The target was a DUF5991 domain-containing protein from Sphingomonadales.

Target sequence: MTRSTIRFAVLGMAAFAVASATAAPAGWNGTYLYEQSLGPNLTREVVPFVNHRLVLDQRGCRLTVRGYQTDEQIICDAVRRGAGLEIRFRSYADGSTANKYGVKIYRPGQPLFALTKETGGLTTTWQSYTHKPERAKQGVFFRKS

Starting minibinder sequence: MKAVSFEMFAFKVPDDLRAKFKYDGDGNLQLRVYEPDASDSNPILIVTIDKDDPGRPTAKTAPELLQ

Computed backbone of the complex, before any changes:
């Protein structure tokens, strides 16, 4: 009965075929930076902050979040949506969908935020991204460096 | 401004000031900020990160430190 081993191989191949990194859509390659000042502002001279770094290139989408009480490396998918781009969670850099504390904050494919090229600049529309500013749903946050 | 960090805590501080992280005797973390030529005993600002509420750092300036 040698046919039982083939079912293992097929299931293994299907699990191994989880989507590979997809190159960012044409015209979006680059590094996009957003420095987030956290509040309340302690003084005008000393401000806690978080830096958000989005990299879009032929290897795909990577989002690094580093700063005050935050150190995350997210692998994302950048999907064209109309005139813009939707940034979706795929995993953390280690391939896990649980963060370093074992918490599943996002599901694979969950929209984090969208970017739209507009006449006045690059507009971010916040979705499920937990590091988004508390009071703004939309605005200019990421800037191409 | 310049970034200063220690463990999981990050702040922007003016380029011309000195800043040092120090633990106090109660286990709270302090960012102590100094004028360029001041001794380490004369901070102009102390930011305290409470070990029990690290999401809400607080600050005392030089006038407040004398109270």
């Amino acid at each position: 009965m040698t046919r039982s081993t083939i079912r293992f191989a097929v299931l293994g191949m299907a699990a191994f075929a989880v989507a590979s990194a997809t190159a960012a859509p044409a015209g979006w390659n680059g590094t996009y930076l957003y420095e987030q000042s956290l509040g309340p502002n302690l003084t005008r001279e000393v401000v806690p902050f978080v830096n958000h770094r989005l990299v879009l290139d032929q290897r795909g989408c990577r989002l690094t979040v580093r700063g005050y009480q935050t150190d995350e490396q997210i692998i994302c998918d950048a999907v064209r949506r109309g005139a813009g781009l939707e940034i979706r969670f795929r995993s953390y850099a280690d391939g896990s969908t649980a963060n370093k504390y074992g918490v599943k904050i996002y599901r694979p494919g969950q929209p984090l935020f969208a970017l739209t090229k507009e006449t006045g600049g690059l507009t971010t529309t916040w979705q499920s991204y937990t590091h988004k500013p508390e009071r703004a749903k939309q605005g200019v946050f990421f800037r191409k460096s | 401004m310049k970034a200063v960090s220690f463990e999981m805590f990050a702040f922007k501080v003016p380029d011309d000031l000195r800043a040092k992280f120090k633990y106090d005797g109660d286990g709270n973390l302090q960012l102590r900020v100094y004028e360029p030529d001041a001794s380490d005993s004369n901070p102009i600002l102390i930011v305290t990160i409470d070990k029990d509420d690290p999401g809400r750092p607080t600050a005392k300036t030089a006038p407040e430190l004398l109270q």

None of these binders was made or assayed; every structure and binding outcome is a prediction.

## Candidate 1: Lys12Phe

Binder Lys12, in strand 2, had no assignable contacts because the starting design could not be placed reliably on the target. Of the two designs, the Lys12Phe variant was predicted to be the far better binder, and it became the template for further changes.

Phe12 lay against target Glu35, Val47 and Phe49, making a backbone hydrogen bond with that valine. An aromatic ring probably suited this largely nonpolar patch better than a charged lysine, helping the two proteins' strands pair.

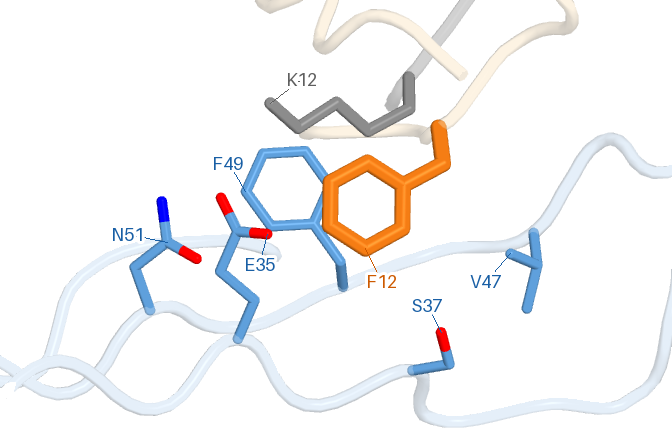
Lys12Phe near target Glu35, Val47 and Phe49, with the old side chain gray, the new one orange and target residues blue. Here and below, any dashes link polar atoms that lie close in one sampled model; only those that persist from model to model count as bonds in the text.

## Candidate 2: Met8Thr

Met8, in a binder loop, rested against target Gln69 and shared a backbone hydrogen bond with it. Met8Thr made the binder looser than the template in the prediction. Threonine kept the bond but lost the packing, probably through its shorter reach.

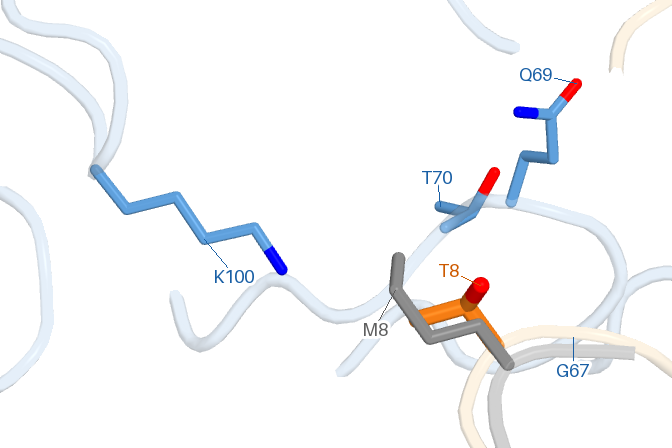
Met8Thr near target Gly67, Gln69 and Thr70.

## Candidate 3: Ala59Val

Binder Ala59, in strand 6, touched target Leu42. With Ala59Val, predicted binding went down sharply. Valine still met Leu42, but binder Phe12 lost its packing against target Val47, suggesting that the added bulk shifted the binder.

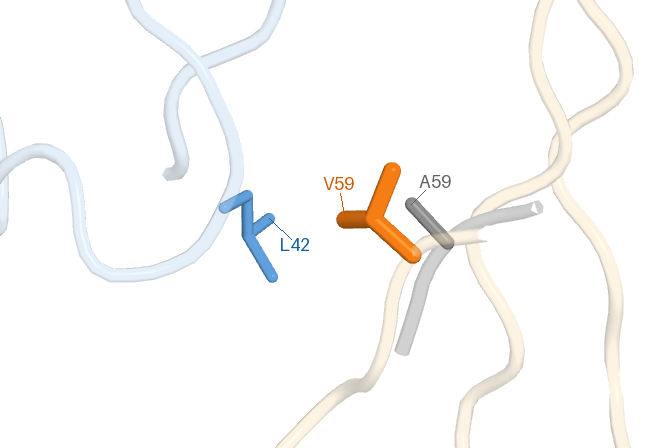
Ala59Val beside target Leu42.

## Candidate 4: Leu45Tyr and Ala59Val

Binder Leu45, in strand 5, contacted target Val46, while binder Ala59 met target Leu42. I'd call this pair of changes a heavy loser for predicted binding.

Tyr45 added target Thr43 and Arg44, hydrogen-bonding to the latter, and Val59 also reached Thr43. However, binder Val13 left target Val46, and binder Glu35 lost its salt bridge to target Arg44. The new contacts may have cost more valuable ones.

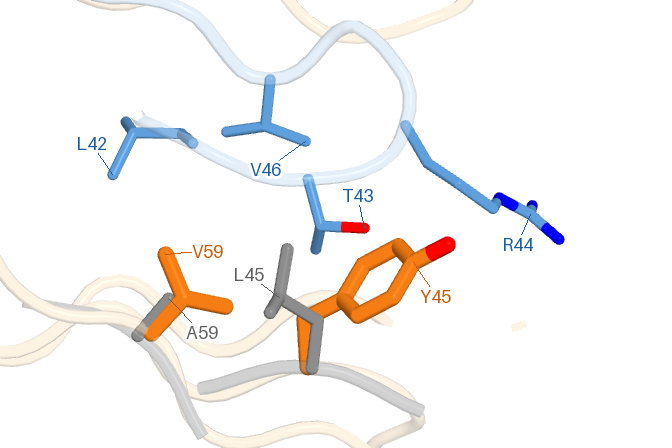
Leu45Tyr and Ala59Val near target Leu42, Thr43, Arg44 and Val46.

## Candidate 5: Met8Leu, Ala10Asp and Phe11Lys

Binder Met8 contacted target Gln69. In binder strand 2, Ala10 touched target Phe49 and Gly67 and bonded to the Phe49 backbone, while Phe11 nestled among target Leu42, Val46, Val47, Pro48 and Tyr68. Between template and variant, the template was by far the better predicted binder.

No reliable binding arrangement emerged. Putting two charges against a nonpolar surface was a plausible cause, though no change was tested separately.

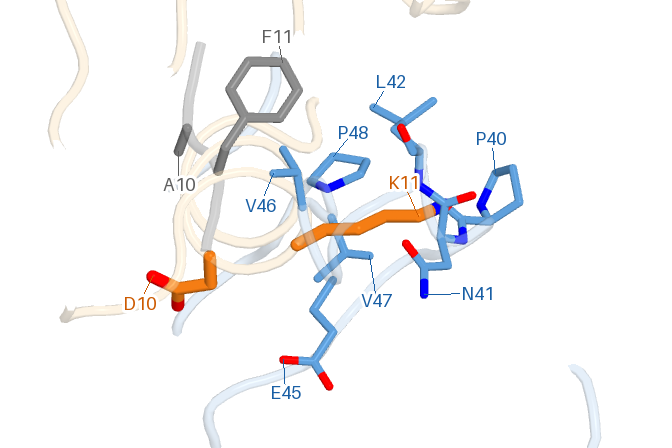
Phe11Lys and Ala10Asp overlaid on the template's pose, near target Leu42, Val46, Val47 and Pro48.

## Candidate 6: Leu45Tyr

This time only binder Leu45, which touched target Val46, was replaced. Leu45Tyr was expected to loosen binding relative to the template. Tyrosine traded Val46 for target Thr43 and Arg44, and binder Thr61 lost its contact with Thr43. The larger ring may have fitted poorly among this template's side chains.

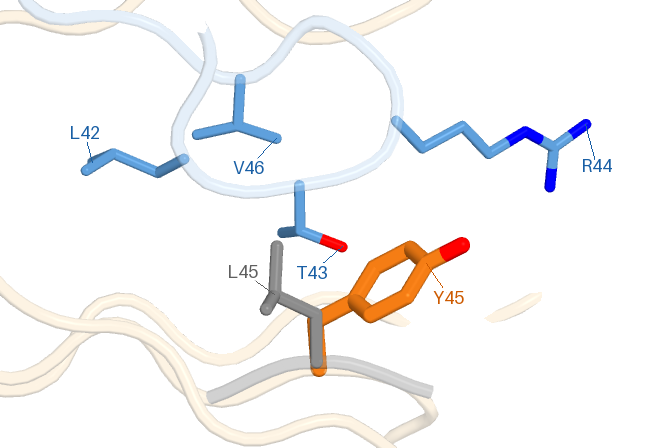
Leu45Tyr near target Thr43, Arg44 and Val46.

## Candidate 7: Met8Thr and Leu45Tyr

Binder Met8 and Leu45 lay against target Gln69 and Val46, respectively. With both changed, computed binding fell. Thr8 kept only its backbone bond, while Tyr45 moved to target Thr43 and Arg44 and hydrogen-bonded to the arginine. Binder Val13 and Thr61 also lost their packing, and the new bond apparently could not compensate.

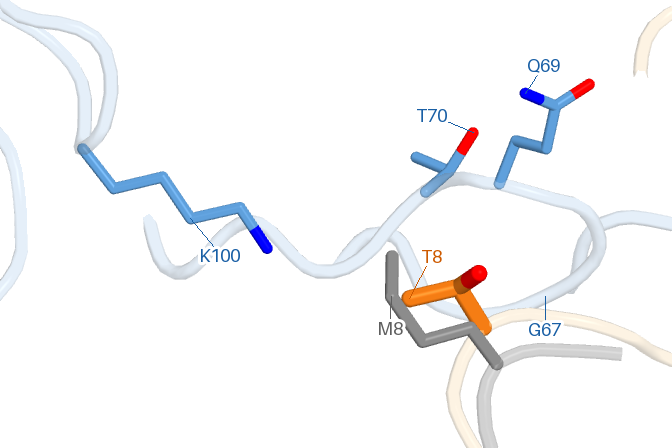
Met8Thr near target Gly67, Gln69 and Thr70.

## Candidate 8: Val33Ile

Binder Val33, in strand 4, only grazed target Val46. Val33Ile came out a loser for predicted binding. Isoleucine remained just as marginal, so the contacts did not explain the decline.

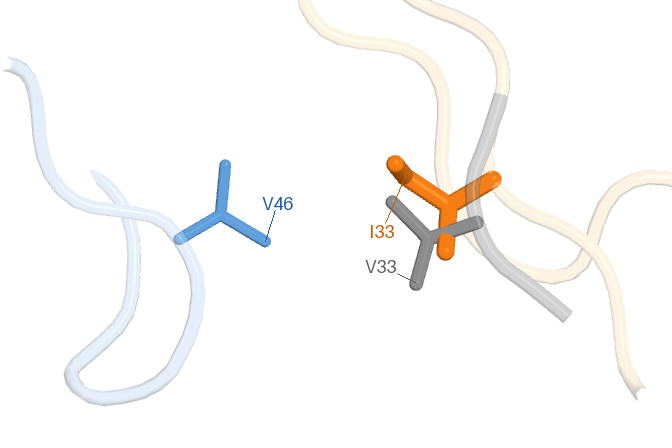
Val33Ile near target Val46.

## Candidate 9: Met1His and Met8Thr

Met1, at the binder's N-terminus, touched target Glu45, and binder Met8 touched target Gln69. Of the two designs, the variant was modelled as the better binder, and both changes joined Phe12 in the template.

His1 merely brushed target Glu35, and Thr8 retained the backbone bond to Gln69. Because Met8Thr alone had been unfavorable, the gain pointed to Met1His, at least alongside Thr8, although the contacts offered no clear reason.

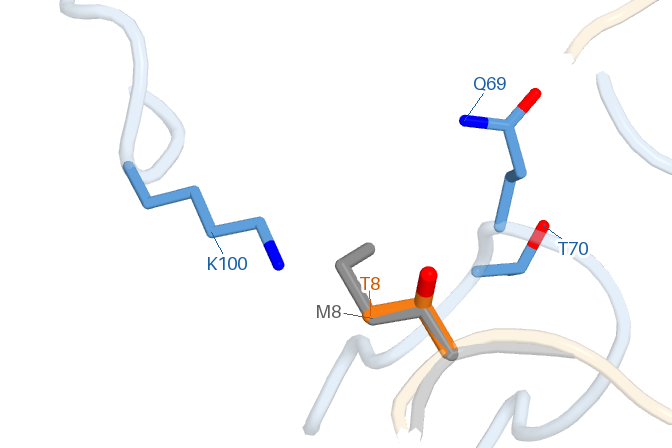
Met8Thr near target Gln69, Thr70 and Lys100.

## Candidate 10: Leu45Tyr and Ala59Val

In the updated template, Leu45 contacted target Thr43 and Val46, and Ala59 contacted target Leu42. The two changes were predicted to make a looser binder. Both replacements kept those partners, but binder Thr61 separated from target Thr43, possibly because of crowding.

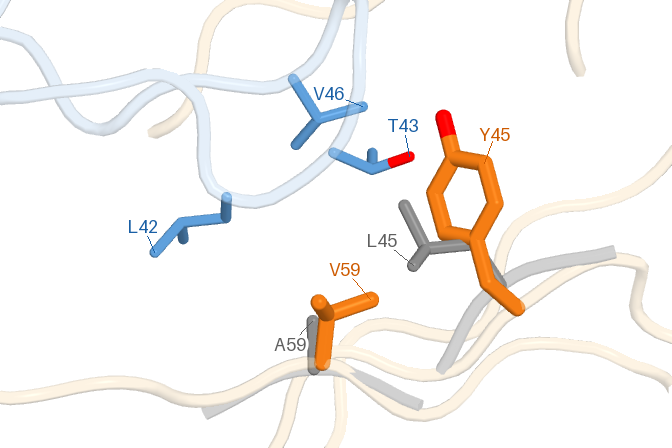
Leu45Tyr and Ala59Val near target Leu42, Thr43 and Val46.

## Candidate 11: Val47Ile, Ala59Val and Leu66Asp

Binder Val47, in strand 5, and Ala59 both touched target Leu42; Leu66, in the binder's helix, made no consistent target contact. Modelled binding went down with these changes.

Ile47 switched to target Val46, Val59 stayed on Leu42, and Asp66 found no steady partner. Blame could not be divided, although every candidate carrying Val59 had fallen behind its template.

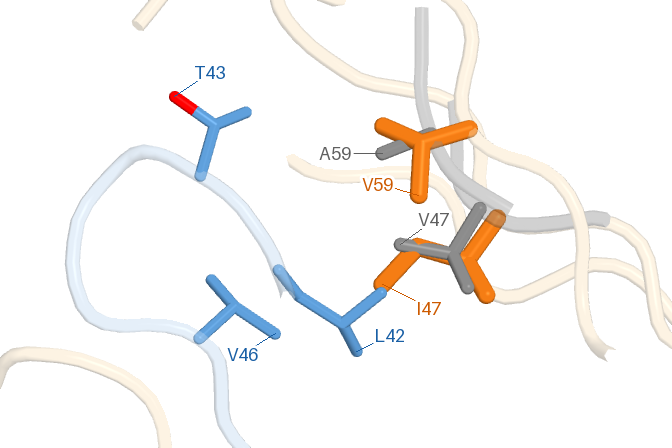
Val47Ile and Ala59Val near target Leu42, Thr43 and Val46.

## Candidate 12: Phe11Ala, Pro14His and Pro57Asp

Binder Phe11 occupied the target's nonpolar patch around Leu42 and Tyr68. In the binder's loops, Pro57 touched those same two residues and Pro14 touched target Glu45. I'd call this combination a major loser for computed binding.

The variant could not be positioned with confidence. Removing the ring and two rigid prolines may have sacrificed both packing and loop shape.

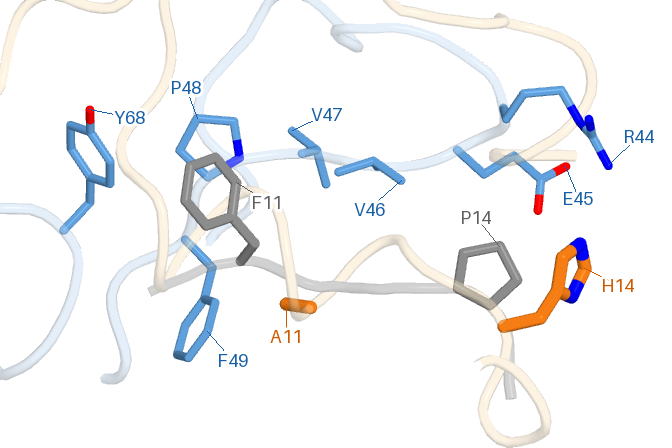
Phe11Ala and Pro14His overlaid on the template's pose, near target Glu45, Val46, Pro48 and Tyr68.

## Candidate 13: His1Lys and Phe9Met

Binder His1 skimmed target Glu35, while binder Phe9, in strand 2, leaned on target Tyr68 and Gln69. Compared with this variant, the template was predicted to bind far better. The variant's placement was uncertain. Losing an aromatic partner for Tyr68 could have been responsible, but so could losing His1.

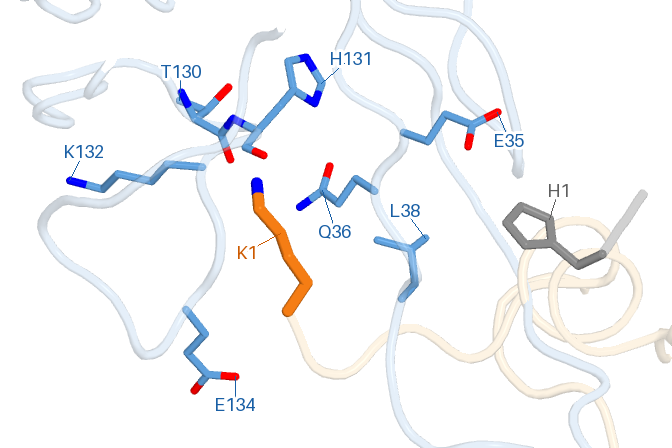
His1Lys overlaid on the template's pose, near target Glu35, Gln36 and His131.

## Candidate 14: Val47Ile

Binder Val47 sat against target Leu42. By itself, Val47Ile was expected to give a looser binder than the template. Isoleucine kept Leu42 and added target Val46, so the contacts left the result unexplained: touching more of the target did not guarantee improvement.

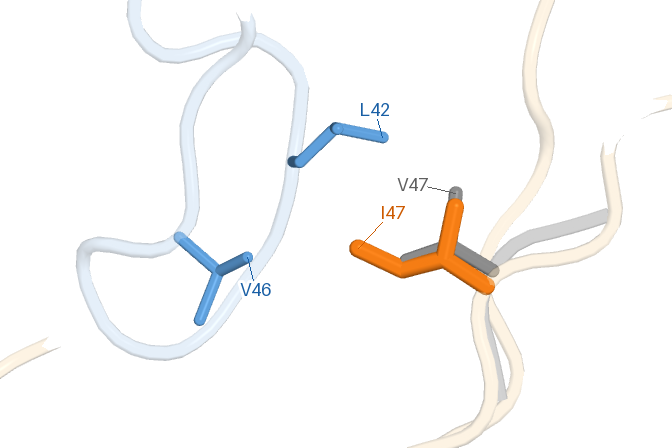
Val47Ile near target Leu42 and Val46.

## Candidate 15: Ala3Leu, Val47Phe and Gly55Ser

In the binder, Ala3 of strand 1 touched target Phe49, Val47 touched target Leu42, and the loop backbone at Gly55 hydrogen-bonded to target Gln69. Predicted binding dropped steeply with the three changes.

No dependable pose remained. Every replacement added bulk, so clashes were plausible, as was loop strain from losing a flexible glycine.

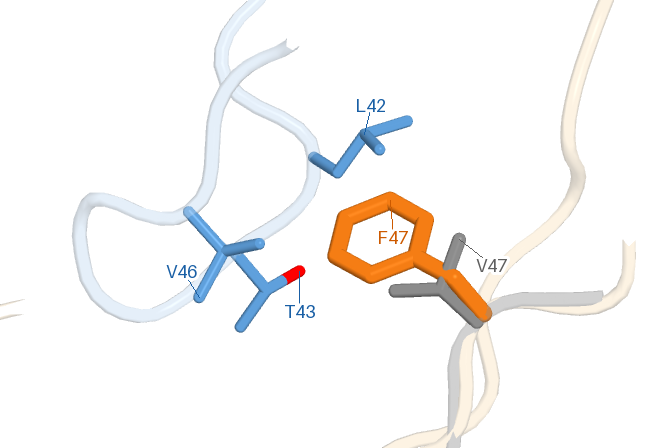
Val47Phe overlaid on the template's pose, near target Leu42, Thr43 and Val46.

## Candidate 16: Phe11Ala, Pro57Gly and Thr61Leu

Binder Phe11 and Pro57 shared target Leu42 and Tyr68, and binder Thr61, in strand 6, met target Thr43. This trio lost by a wide margin in modelled binding.

The binder had no well-defined position, as in both earlier candidates lacking Phe11. That suggested an anchoring role for the ring, although it was never changed alone.

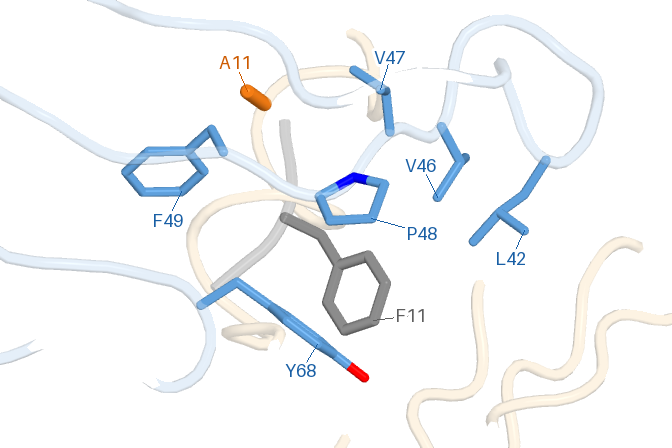
Phe11Ala overlaid on the template's pose, near target Leu42, Val46, Pro48 and Tyr68.

## Candidate 17: Ile44Ser, Leu45Tyr and Val47Ile

Along binder strand 5, Ile44 scarcely reached target Arg44, Leu45 touched target Thr43 and Val46, and Val47 touched target Leu42. Of template and variant, the better predicted binder was the variant, and all three changes were kept.

Ser44 made no lasting target contact, Tyr45 lay against target Thr43 and Arg44, and Ile47 spanned target Leu42 and Val46. Binder Ala59 took over from Thr61 against target Thr43. Leu45Tyr and Val47Ile had each been unfavorable alone, so the changes probably depended on one another. The smaller serine may have made room, but no candidate isolated its role.

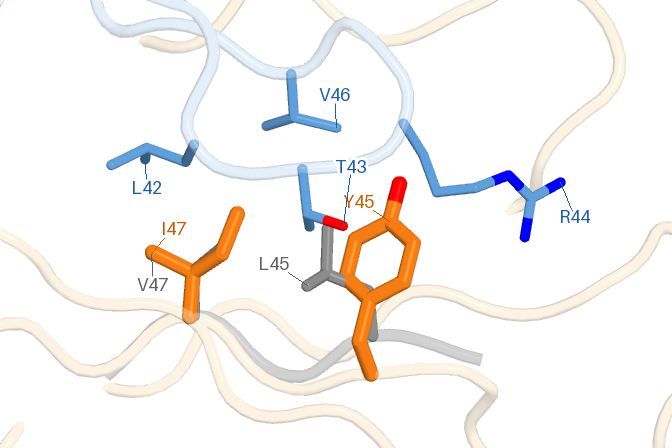
Leu45Tyr and Val47Ile near target Leu42, Thr43, Arg44 and Val46.

## What the predictions favored

Candidate 17 was the best design overall, predicted to bind far better than the start, with a confidently modelled interface. It carried Met1His, Met8Thr, Lys12Phe, Ile44Ser, Leu45Tyr and Val47Ile.

Final sequence: HKAVSFETFAFFVPDDLRAKFKYDGDGNLQLRVYEPDASDSNPSYIITIDKDDPGRPTAKTAPELLQ

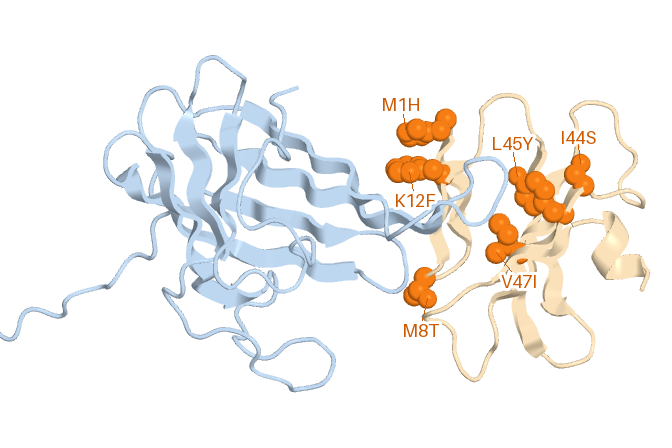
The final complex, with the target pale blue, the binder pale orange and side chains that differ from the start as orange spheres.

Above all, the predictions favored a nonpolar binder strand 2, with Ala10 and Phe12 pairing backbone to backbone with target Phe49 and Val47. Phenylalanine at position 12 had the clearest support. Beside it, binder Phe9 and Phe11 covered target Tyr68 and its surroundings, while binder Val13 and Pro14 extended the packing to target Val46 and Glu45.

Around that strand, the favored binder surrounded target Leu42 with nonpolar Ile47, Pro57 and a small Ala59. It met target Arg44 with Leu17, Tyr45 and a salt bridge from acidic Glu35, and its backbone at Thr8 and Pro54 bonded to target Gln69 and Tyr68. Some binder residues were favored only in company: Thr8 with His1, and Ser44, Tyr45 and Ile47 as a set.

The predictions argued against enlarging binder Ala59 to valine or Val33 to isoleucine. On the less certain evidence of combined changes, they also discouraged charges at positions 10 and 11, removing the rings at 9 and 11, replacing the interface prolines or Gly55, and placing leucine at 3 or phenylalanine at 47.